# Fitting a minibinder to an Escherichia coli YhcH/YjgK/YiaL family protein

A surface that mixes acidic, basic and hydrophobic side chains poses a double problem: a binder must cover the greasy patches while accommodating the charges between them. The site on this target, a YhcH/YjgK/YiaL family protein from Escherichia coli, was such a surface.

Target sequence: MFTSKLNEINKFKFIDRDLLAIIDFSRKLIINCQDTGKYDINEDAFIIIADDYTDAPDKKKWEVHEQYIDIQILLSGREYIGFTNSSMVVEENYLNEKDIAFGSIQSNENILLLEPGELAIFYPGEPHRPLCSKGKRELVKKAIVKVHKRVLDK

Starting minibinder, 69 residues: LEAFIERQPAELRPLLRDFAPLIRHVMAEYNDEIDLDDPRDVDRVLLRPSGLFAHGPDADRLYRALRAR

Backbone model:
């Protein structure tokens, strides 16, 4: 997991060059358009812009992906995202069909607060629990950039 | 959800059934308050960042078909 401001991520030279190029394209797209929808970037990447509500963490499931890198960018509102170094206990497995499994974690929960203009990168195999609130439900606008892990194959 | 699927054109029904477990998962998170005849609820379910937005033409075709209604 990596987190940064969207407009400062290009300083981090250890991040894969092709991944940074996709993030920069996404940043430019977001500046020009925040309408909800799915937008293709290339054969390996797409971006989703969506409105949603946060809710109490106990109403949200943990999730994991195996094929796509998950780049979560907050555009408005306030979002808490659970993350962990532990393995997820899989309760619903759609990894082969839809690149997602849902479940729970037993220990070592951490929480990340995203503010507008911030991002988090979740690599394949990293459990996360998005759309959490601390208190009241909040409306958020998000951009989610999905990048196939083969982009990292050099 | 089953009644909604049965109202859809025959060519769309197998696609909806393939996504139905994920659609039900999201509907449960909204306390079953989702109405798939409402375009905003279609967006909440099919643009959900948690993984319902499966890559590939089937997810795109389903999203476009439901939003065009």
């Amino acid at each position: 997991m990596f987190t940064s401001k969207l407009n400062e991520i290009n300083k981090f030279k250890f991040i894969d060059r092709d991944l940074l190029a996709i993030i920069d394209f996404s940043r430019k797209l977001i500046i020009n358009c925040q309408d909800t929808g799915k937008y293709d970037i290339n054969e390996d990447a797409f971006i989703i812009i969506a409105d949603d509500y946060t809710d109490a963490p106990d109403k949200k499931k943990w999730e994991v992906h195996e094929q796509y890198i998950d780049i979560q960018i907050l555009l408005s509102g306030r979002e808490y995202i659970g993350f962990t170094n532990s393995s997820m206990v899989v309760e619903e497995n759609y990894l082969n069909e839809k690149d997602i499994a849902f479940g729970s974690i037993q220990s070592n929960e951490n929480i990340l607060l995203l503010e507008p203009g911030e991002l988090a990168i979740f690599y394949p195999g990293e459990p996360h629990r998005p759309l959490c609130s601390k208190g009241k439900r909040e409306l958020v606008k998000k951009a989610i950039v999905k990048v196939h892990k083969r982009v990292l194959d050099k | 959800l089953e009644a909604f699927i049965e109202r859809q054109p025959a060519e769309l029904r197998p696609l909806l059934r393939d996504f139905a477990p994920l659609i039900r998962h999201v509907m449960a998170e909204y306390n079953d308050e989702i109405d798939l005849d409402d375009p905003r609820d279609v967006d909440r379910v099919l643009l959900r960042p948690s993984g319902l937005f499966a890559h590939g033409p089937d997810a795109d075709r389903l999203y476009r078909a439901l939003r065009a209604r």

Binder helix 2 lay against target Y94, K98, I100 and F102, while helix 3 reached target I48, D52, E63 and I144. Every swap was made in the binder, and each variant was compared with the baseline, the best design up to that point. Nothing was measured experimentally; all structures and binding effects were computed predictions.

## 1. E29L, G51P and F53A

Relative to the baseline, E29L, G51P and F53A made a far poorer predicted binder. Binder E29 had formed a salt bridge with target K60, while G51 and F53 had only grazed the target. The variant could not be placed reliably, leaving its contacts unknown. Proline may have distorted helix 3, but no single swap could be blamed.

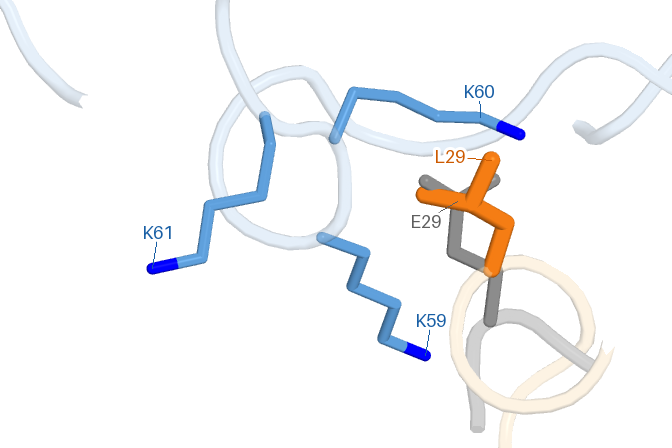
E29L, with the variant laid onto the earlier pose: old side chain gray, new one orange, and target K59, K60 and K61 blue. These views use one predicted model apiece and draw its polar contacts as dashes; the text counts only contacts that most of the models share.

## 2. L52F

The L52F variant was judged likely to bind about as well as the baseline. Binder L52 had lacked a steady partner, whereas the larger phenylalanine reached target I100. Binder A54 gained packing against target K38 and F46 as binder H55 left F46, so the changes may have balanced out. The swap was not kept.

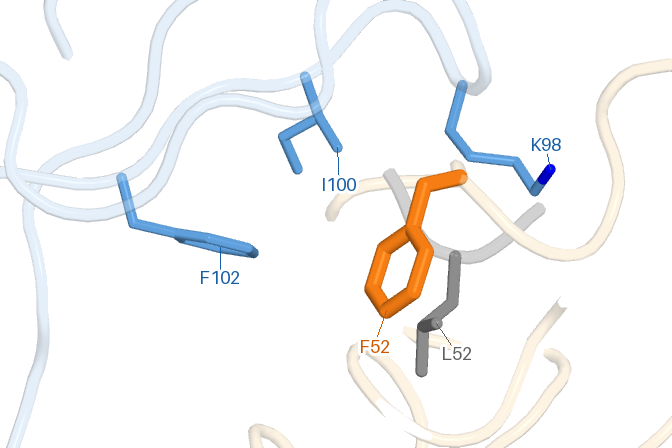
L52F beside target K98, I100 and F102.

## 3. D18F, Y30F and S50D

The variant with D18F, Y30F and S50D bound about as well in the prediction. Neither phenylalanine found a lasting contact, forfeiting D18's salt bridge to target K98 and Y30's hydrogen bond to target D52. In a shifted pose, binder D50 met target I100 and F102 but put negative charge beside target E63, the serine's former partner. New packing may have offset the polar losses. The starting design remained the baseline.

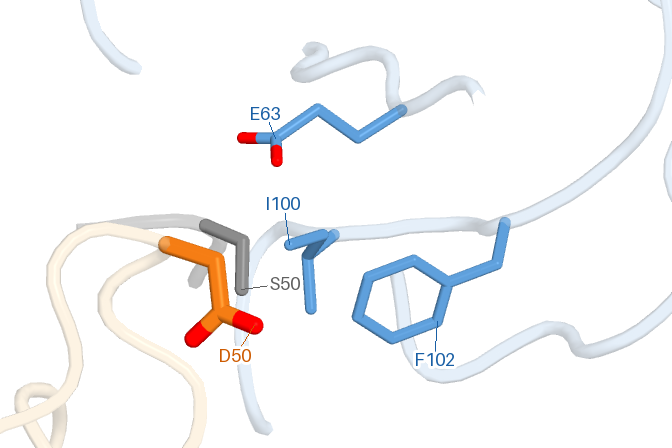
S50D beside target E63, I100 and F102.

## 4. Y30R and L47M

With Y30R and L47M, binding was expected to be stronger than the baseline's. On helix 2, arginine replaced tyrosine's hydrogen bond to target D52 with a salt bridge, despite lying near target K60. On helix 3, flexible methionine kept leucine's contact with target I48 and traded target T36 and G37 for D52 and I144. The pose moved, and binder R44 also paired with target D52 and bonded to the backbone of target D51. Positive charge plausibly suited this acidic patch, although the swaps were not separated here. Both were carried forward.

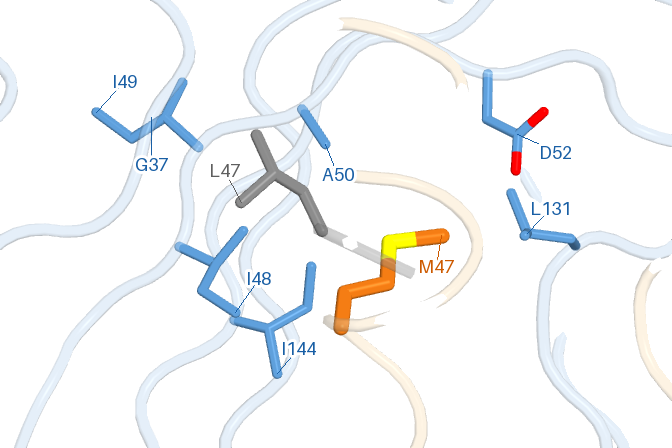
L47M among target residues including I48, D52 and I144.

## 5. M47Y and S50P

Once M47Y and S50P were introduced, predicted binding became weaker. Binder S50 had hydrogen-bonded to target D99 and the backbone of target K98. Proline, lacking both a hydroxyl and an amide hydrogen, merely brushed target I48. Binder Y47 kept target I144 but exchanged I48 and D52 for A50 as the pose shifted. Either lost bonding or added bulk could have been responsible.

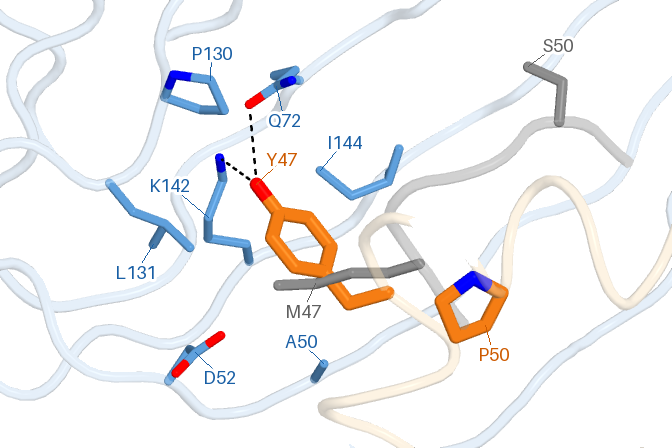
M47Y and S50P with target residues including A50, D52 and I144.

## 6. L22Y, R40K and R48E

After L22Y, R40K and R48E, the binder was predicted to hold the target more loosely than the baseline did. Binder Y22 added target I100 to an existing contact with F102, and binder position 40 remained peripheral. R48E replaced a salt bridge to target E63 with neighboring negative charges. That repulsion was a plausible cause, though it was not tested alone.

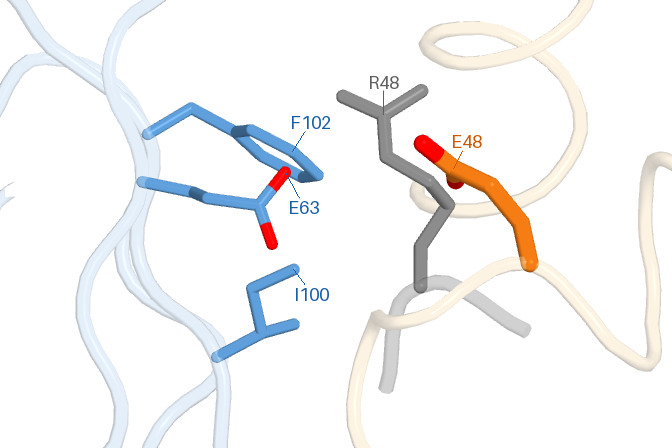
R48E beside target E63, I100 and F102.

## 7. F19Q, S50I and F53L

Compared with the baseline, F19Q, S50I and F53L gave a much poorer modelled binder. Binder Q19 still rested on target K98, but I50 lost serine's hydrogen bonds, and L53 met target I100 in place of A45, F46 and Y68. The binder moved, separating its R44 from target D52. The penalty may have reflected this broad rearrangement.

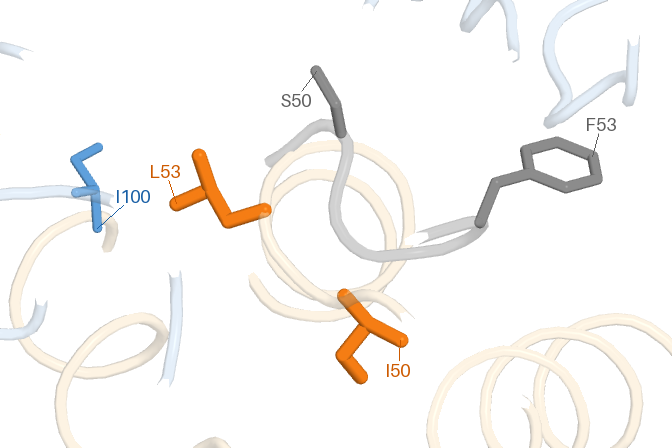
S50I and F53L near target I100, with the old binder laid onto the new pose.

## 8. D18M

The D18M variant was predicted to bind far less avidly than the baseline. On helix 2, D18 had made a salt bridge and a backbone hydrogen bond with target K98, despite the nearby target E97. Neutral methionine could not pair with lysine, and no dependable pose emerged. The aspartate appeared to anchor this baseline, although its loss had been tolerated in the different setting of variant 3.

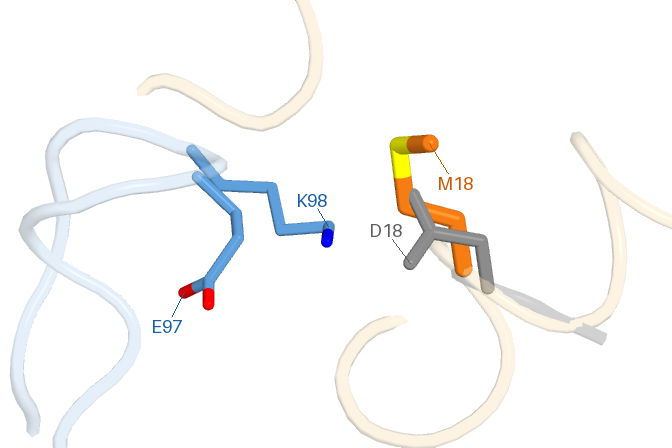
D18M beside target E97 and K98.

## 9. P49L

The P49L variant bound far better in the prediction. Binder P49 had leaned on target K98, yet leucine had no steady partner. The pose shifted, returning binder L22 to target Y94, K98 and I100 while binder M47 left target D52 and I144. The benefit therefore seemed indirect: removing proline's backbone constraint from helix 3 may have let the binder settle differently. This variant became the baseline.

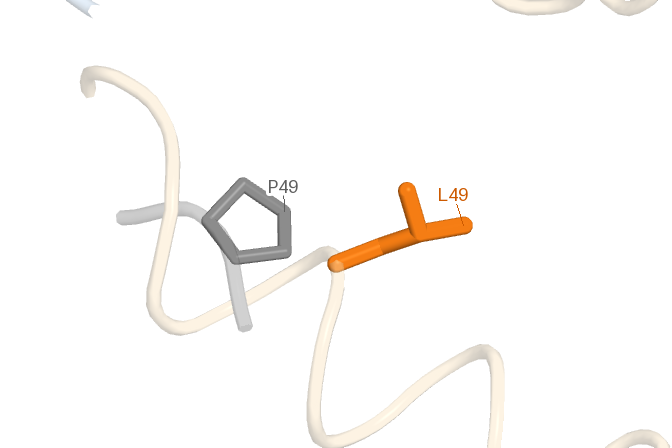
P49L, with the old binder laid onto the new pose and no target residue near enough to draw.

## 10. S50H and L52F

For the variant with S50H and L52F, expected binding was weaker than the baseline's. Histidine lay against target I48, as serine had. Binder F52 retained leucine's backbone hydrogen bond to target H65 and its packing against target F102, and added I100. However, binder A54 lost its backbone bond to target K98, suggesting a cost in the adjoining loop.

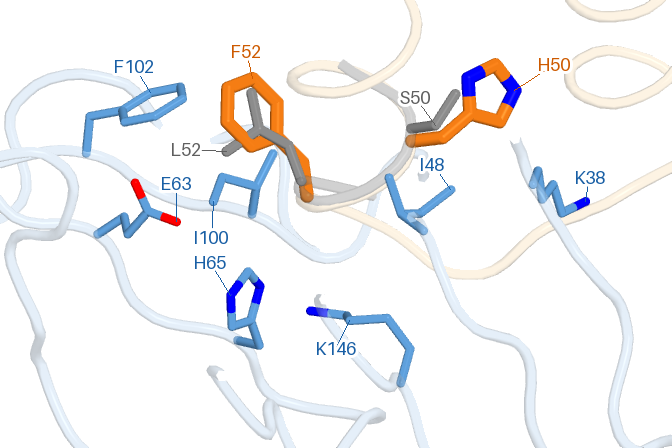
L52F and S50H with target residues including I48, H65, I100 and F102.

## 11. S50H

With S50H alone, the modelled binder became neither tighter nor weaker. The larger histidine kept target I48 and reached target K38, while binder M47 and L52 picked up target T36 and I100, respectively. These extra contacts brought no evident advantage, and the baseline kept its serine.

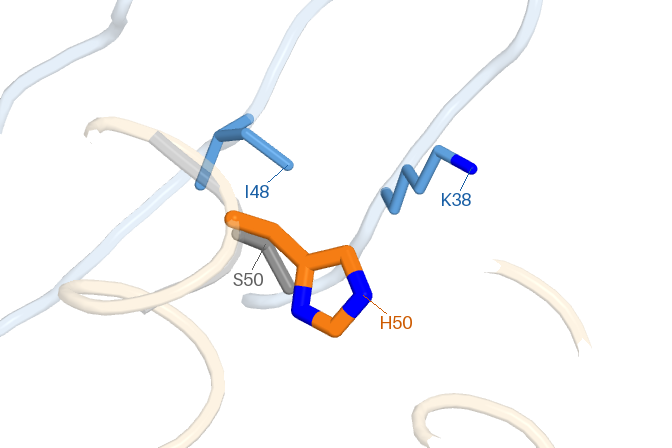
S50H beside target K38 and I48.

## 12. L52F

After L52F alone, the binder's predicted hold was looser than the baseline's. Phenylalanine lost leucine's contacts with target H65 and F102, and hydrogen bonds from binder N31 to target D55 and binder G51 to target K146 disappeared. The same swap had been neutral in variant 2, so the ring's fit apparently depended on its surroundings.

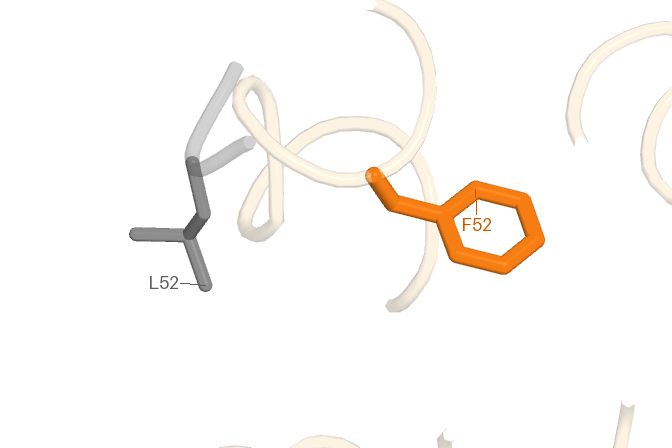
L52F, with the old binder laid onto the new pose and no target residue within drawing range.

## 13. R30Y and S50H

Relative to the baseline, R30Y and S50H made a poorer predicted binder. Tyrosine packed against and hydrogen-bonded to target D52 but gave up arginine's salt bridge, while binder H50 stayed on target I48. Binder N31 and L52 also lost hydrogen bonds. Because S50H alone had been neutral, the comparison pointed to R30Y and suggested that target D52 preferred a charged partner.

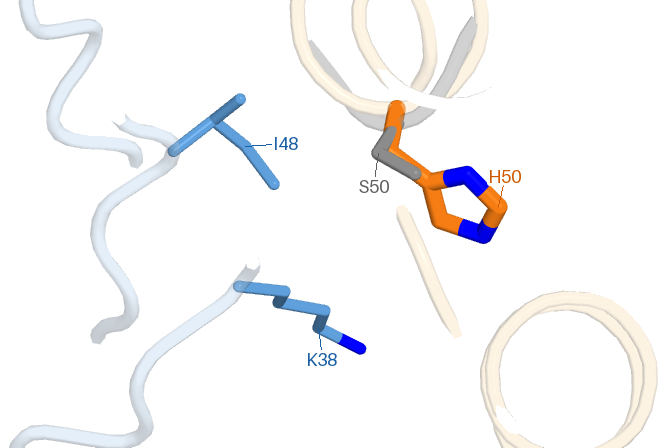
S50H with target K38 and I48.

## 14. L22I, R44K and R67F

The variant carrying L22I, R44K and R67F was expected to bind much less avidly than the baseline. Isoleucine, branched closer to the backbone than leucine, lost target I100, and lysine lost arginine's packing against target Y53. On helix 4, F67 covered target T36 and G37 but could not replace arginine's hydrogen bond to the T36 backbone. Any of these losses could have contributed.

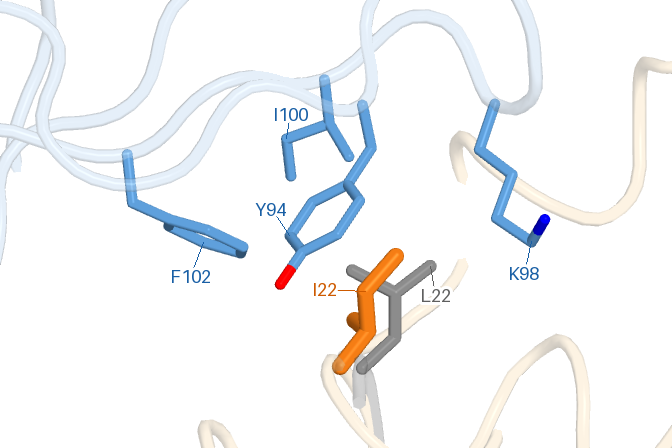
L22I beside target Y94, K98, I100 and F102.

## 15. S50H, L52F and F53I

The variant combining S50H, L52F and F53I bound better in the prediction. Binder H50 and F52 made the same contacts as in variant 10, which had fared worse, so F53I made the difference in this setting. In the loop after helix 3, F53 had packed against target K98, whereas I53 only skimmed target F46, K98, I100 and K146. Those light contacts did not explain the gain. Binder A54 now kept its backbone bond to target K98, so the smaller side chain may have helped the loop accommodate F52. All three swaps were carried forward.

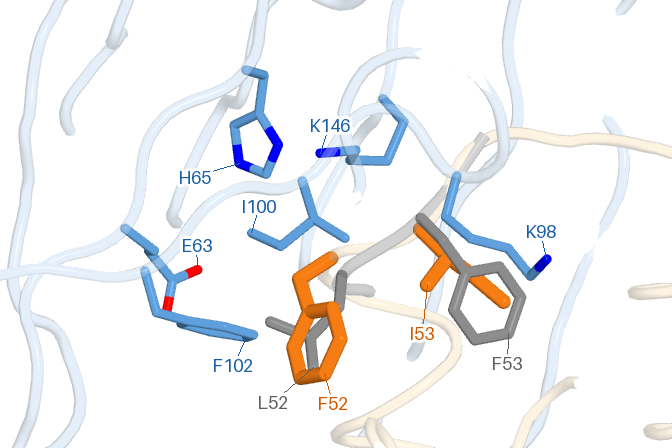
L52F and F53I with target residues including H65, K98, I100 and F102.

## 16. E29H

For the E29H variant, binding was expected to be far weaker than the baseline's. The swap removed a negative charge near target E63 and added packing against target K61, both seemingly helpful. Elsewhere, new salt bridges formed, but binder N31 lost target D55 and binder M47 lost target T36. These mixed changes did not account for so large a decline.

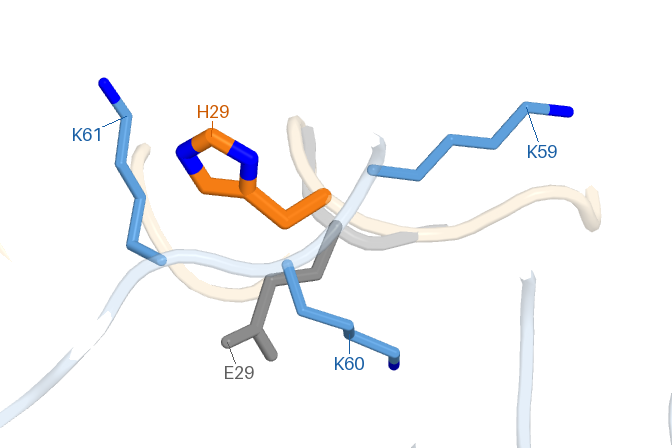
E29H beside target K59, K60 and K61.

## 17. R30Q and R48K

Once R30Q and R48K were introduced, the design became a much weaker predicted binder. Neutral Q30 lost the salt bridge to target D52. Binder K48 paired with that aspartate instead, abandoning arginine's partner, target E63, and approaching the like charge of target K60. A lysine apparently could not do the work of arginines serving separate acids.

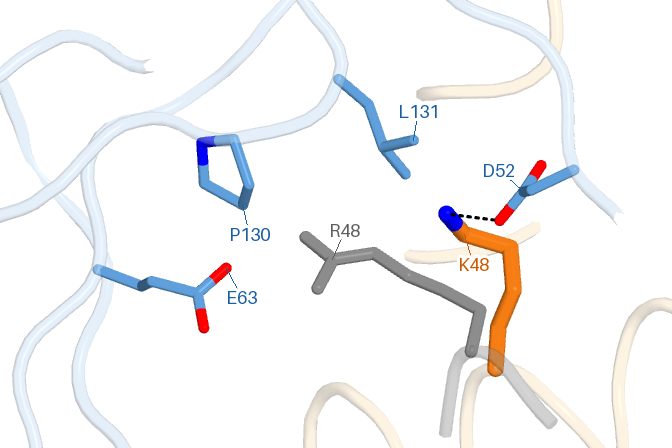
R48K beside target D52, E63, P130 and L131.

## 18. G51Q and R67L

After G51Q and R67L, the modelled binder held on far more loosely than the baseline did. Where glycine had scarcely met the target, glutamine packed against target A50 and I144 and hydrogen-bonded to target D52 and K146. Binder L67 lost arginine's bond to the backbone of target T36, and binder N31 and D43 also lost hydrogen bonds. Crowding at binder position 51, the lost helix 4 contact, or both may have outweighed the additions.

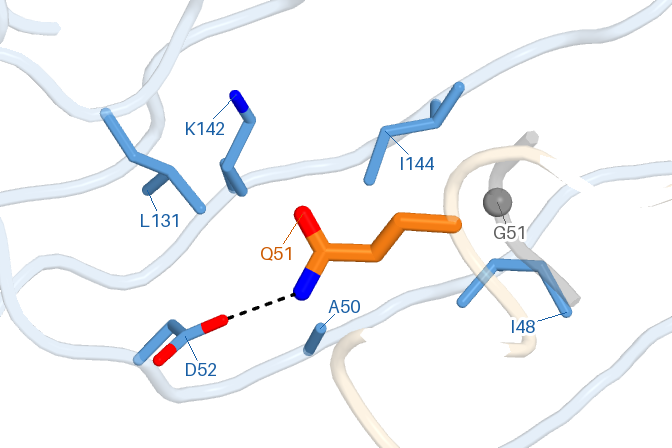
G51Q among target residues including A50, D52 and I144.

## What the target wanted from a binder

The best design was variant 15, which carried Y30R, L47M, P49L, S50H, L52F and F53I. It had a confidently modelled interface and was predicted to bind far better than the starting design.

Final sequence: LEAFIERQPAELRPLLRDFAPLIRHVMAERNDEIDLDDPRDVDRVLMRLHGFIAHGPDADRLYRALRAR

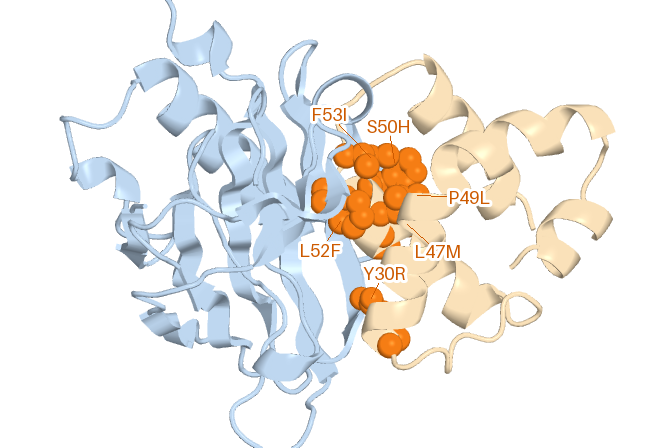
The final complex, with the target pale blue, the binder pale orange and side chains that differ from the start as orange spheres.

The predictions favored hydrophobic packing accompanied by well-placed charges. On helix 2, that meant an aspartate at 18 for target K98, a leucine at 22 against target Y94, K98 and I100, and an arginine at 30 for target D52. On helix 3, it meant a flexible hydrophobic residue at 47 over target I48 and an arginine at 48 for target E63. Helix 4 supplied D60 for target K38 and R67 for the backbone of target T36. Support for binder positions 22, 47, 48 and 67 came only from combined swaps, and D60 was never varied.

The predictions also favored changes with little direct contact: leucine over proline at binder position 49, and isoleucine at 53 when H50 and F52 were present. They argued against methionine at 18, histidine at 29 and, in the later pose, phenylalanine at 52 without I53. Combinations that put proline into helix 3, replaced binder G51, or removed the arginines at 30, 48 or 67 were also disfavored. Extra contacts alone were a poor guide, since predicted binding often fell when they came at the expense of existing hydrogen bonds.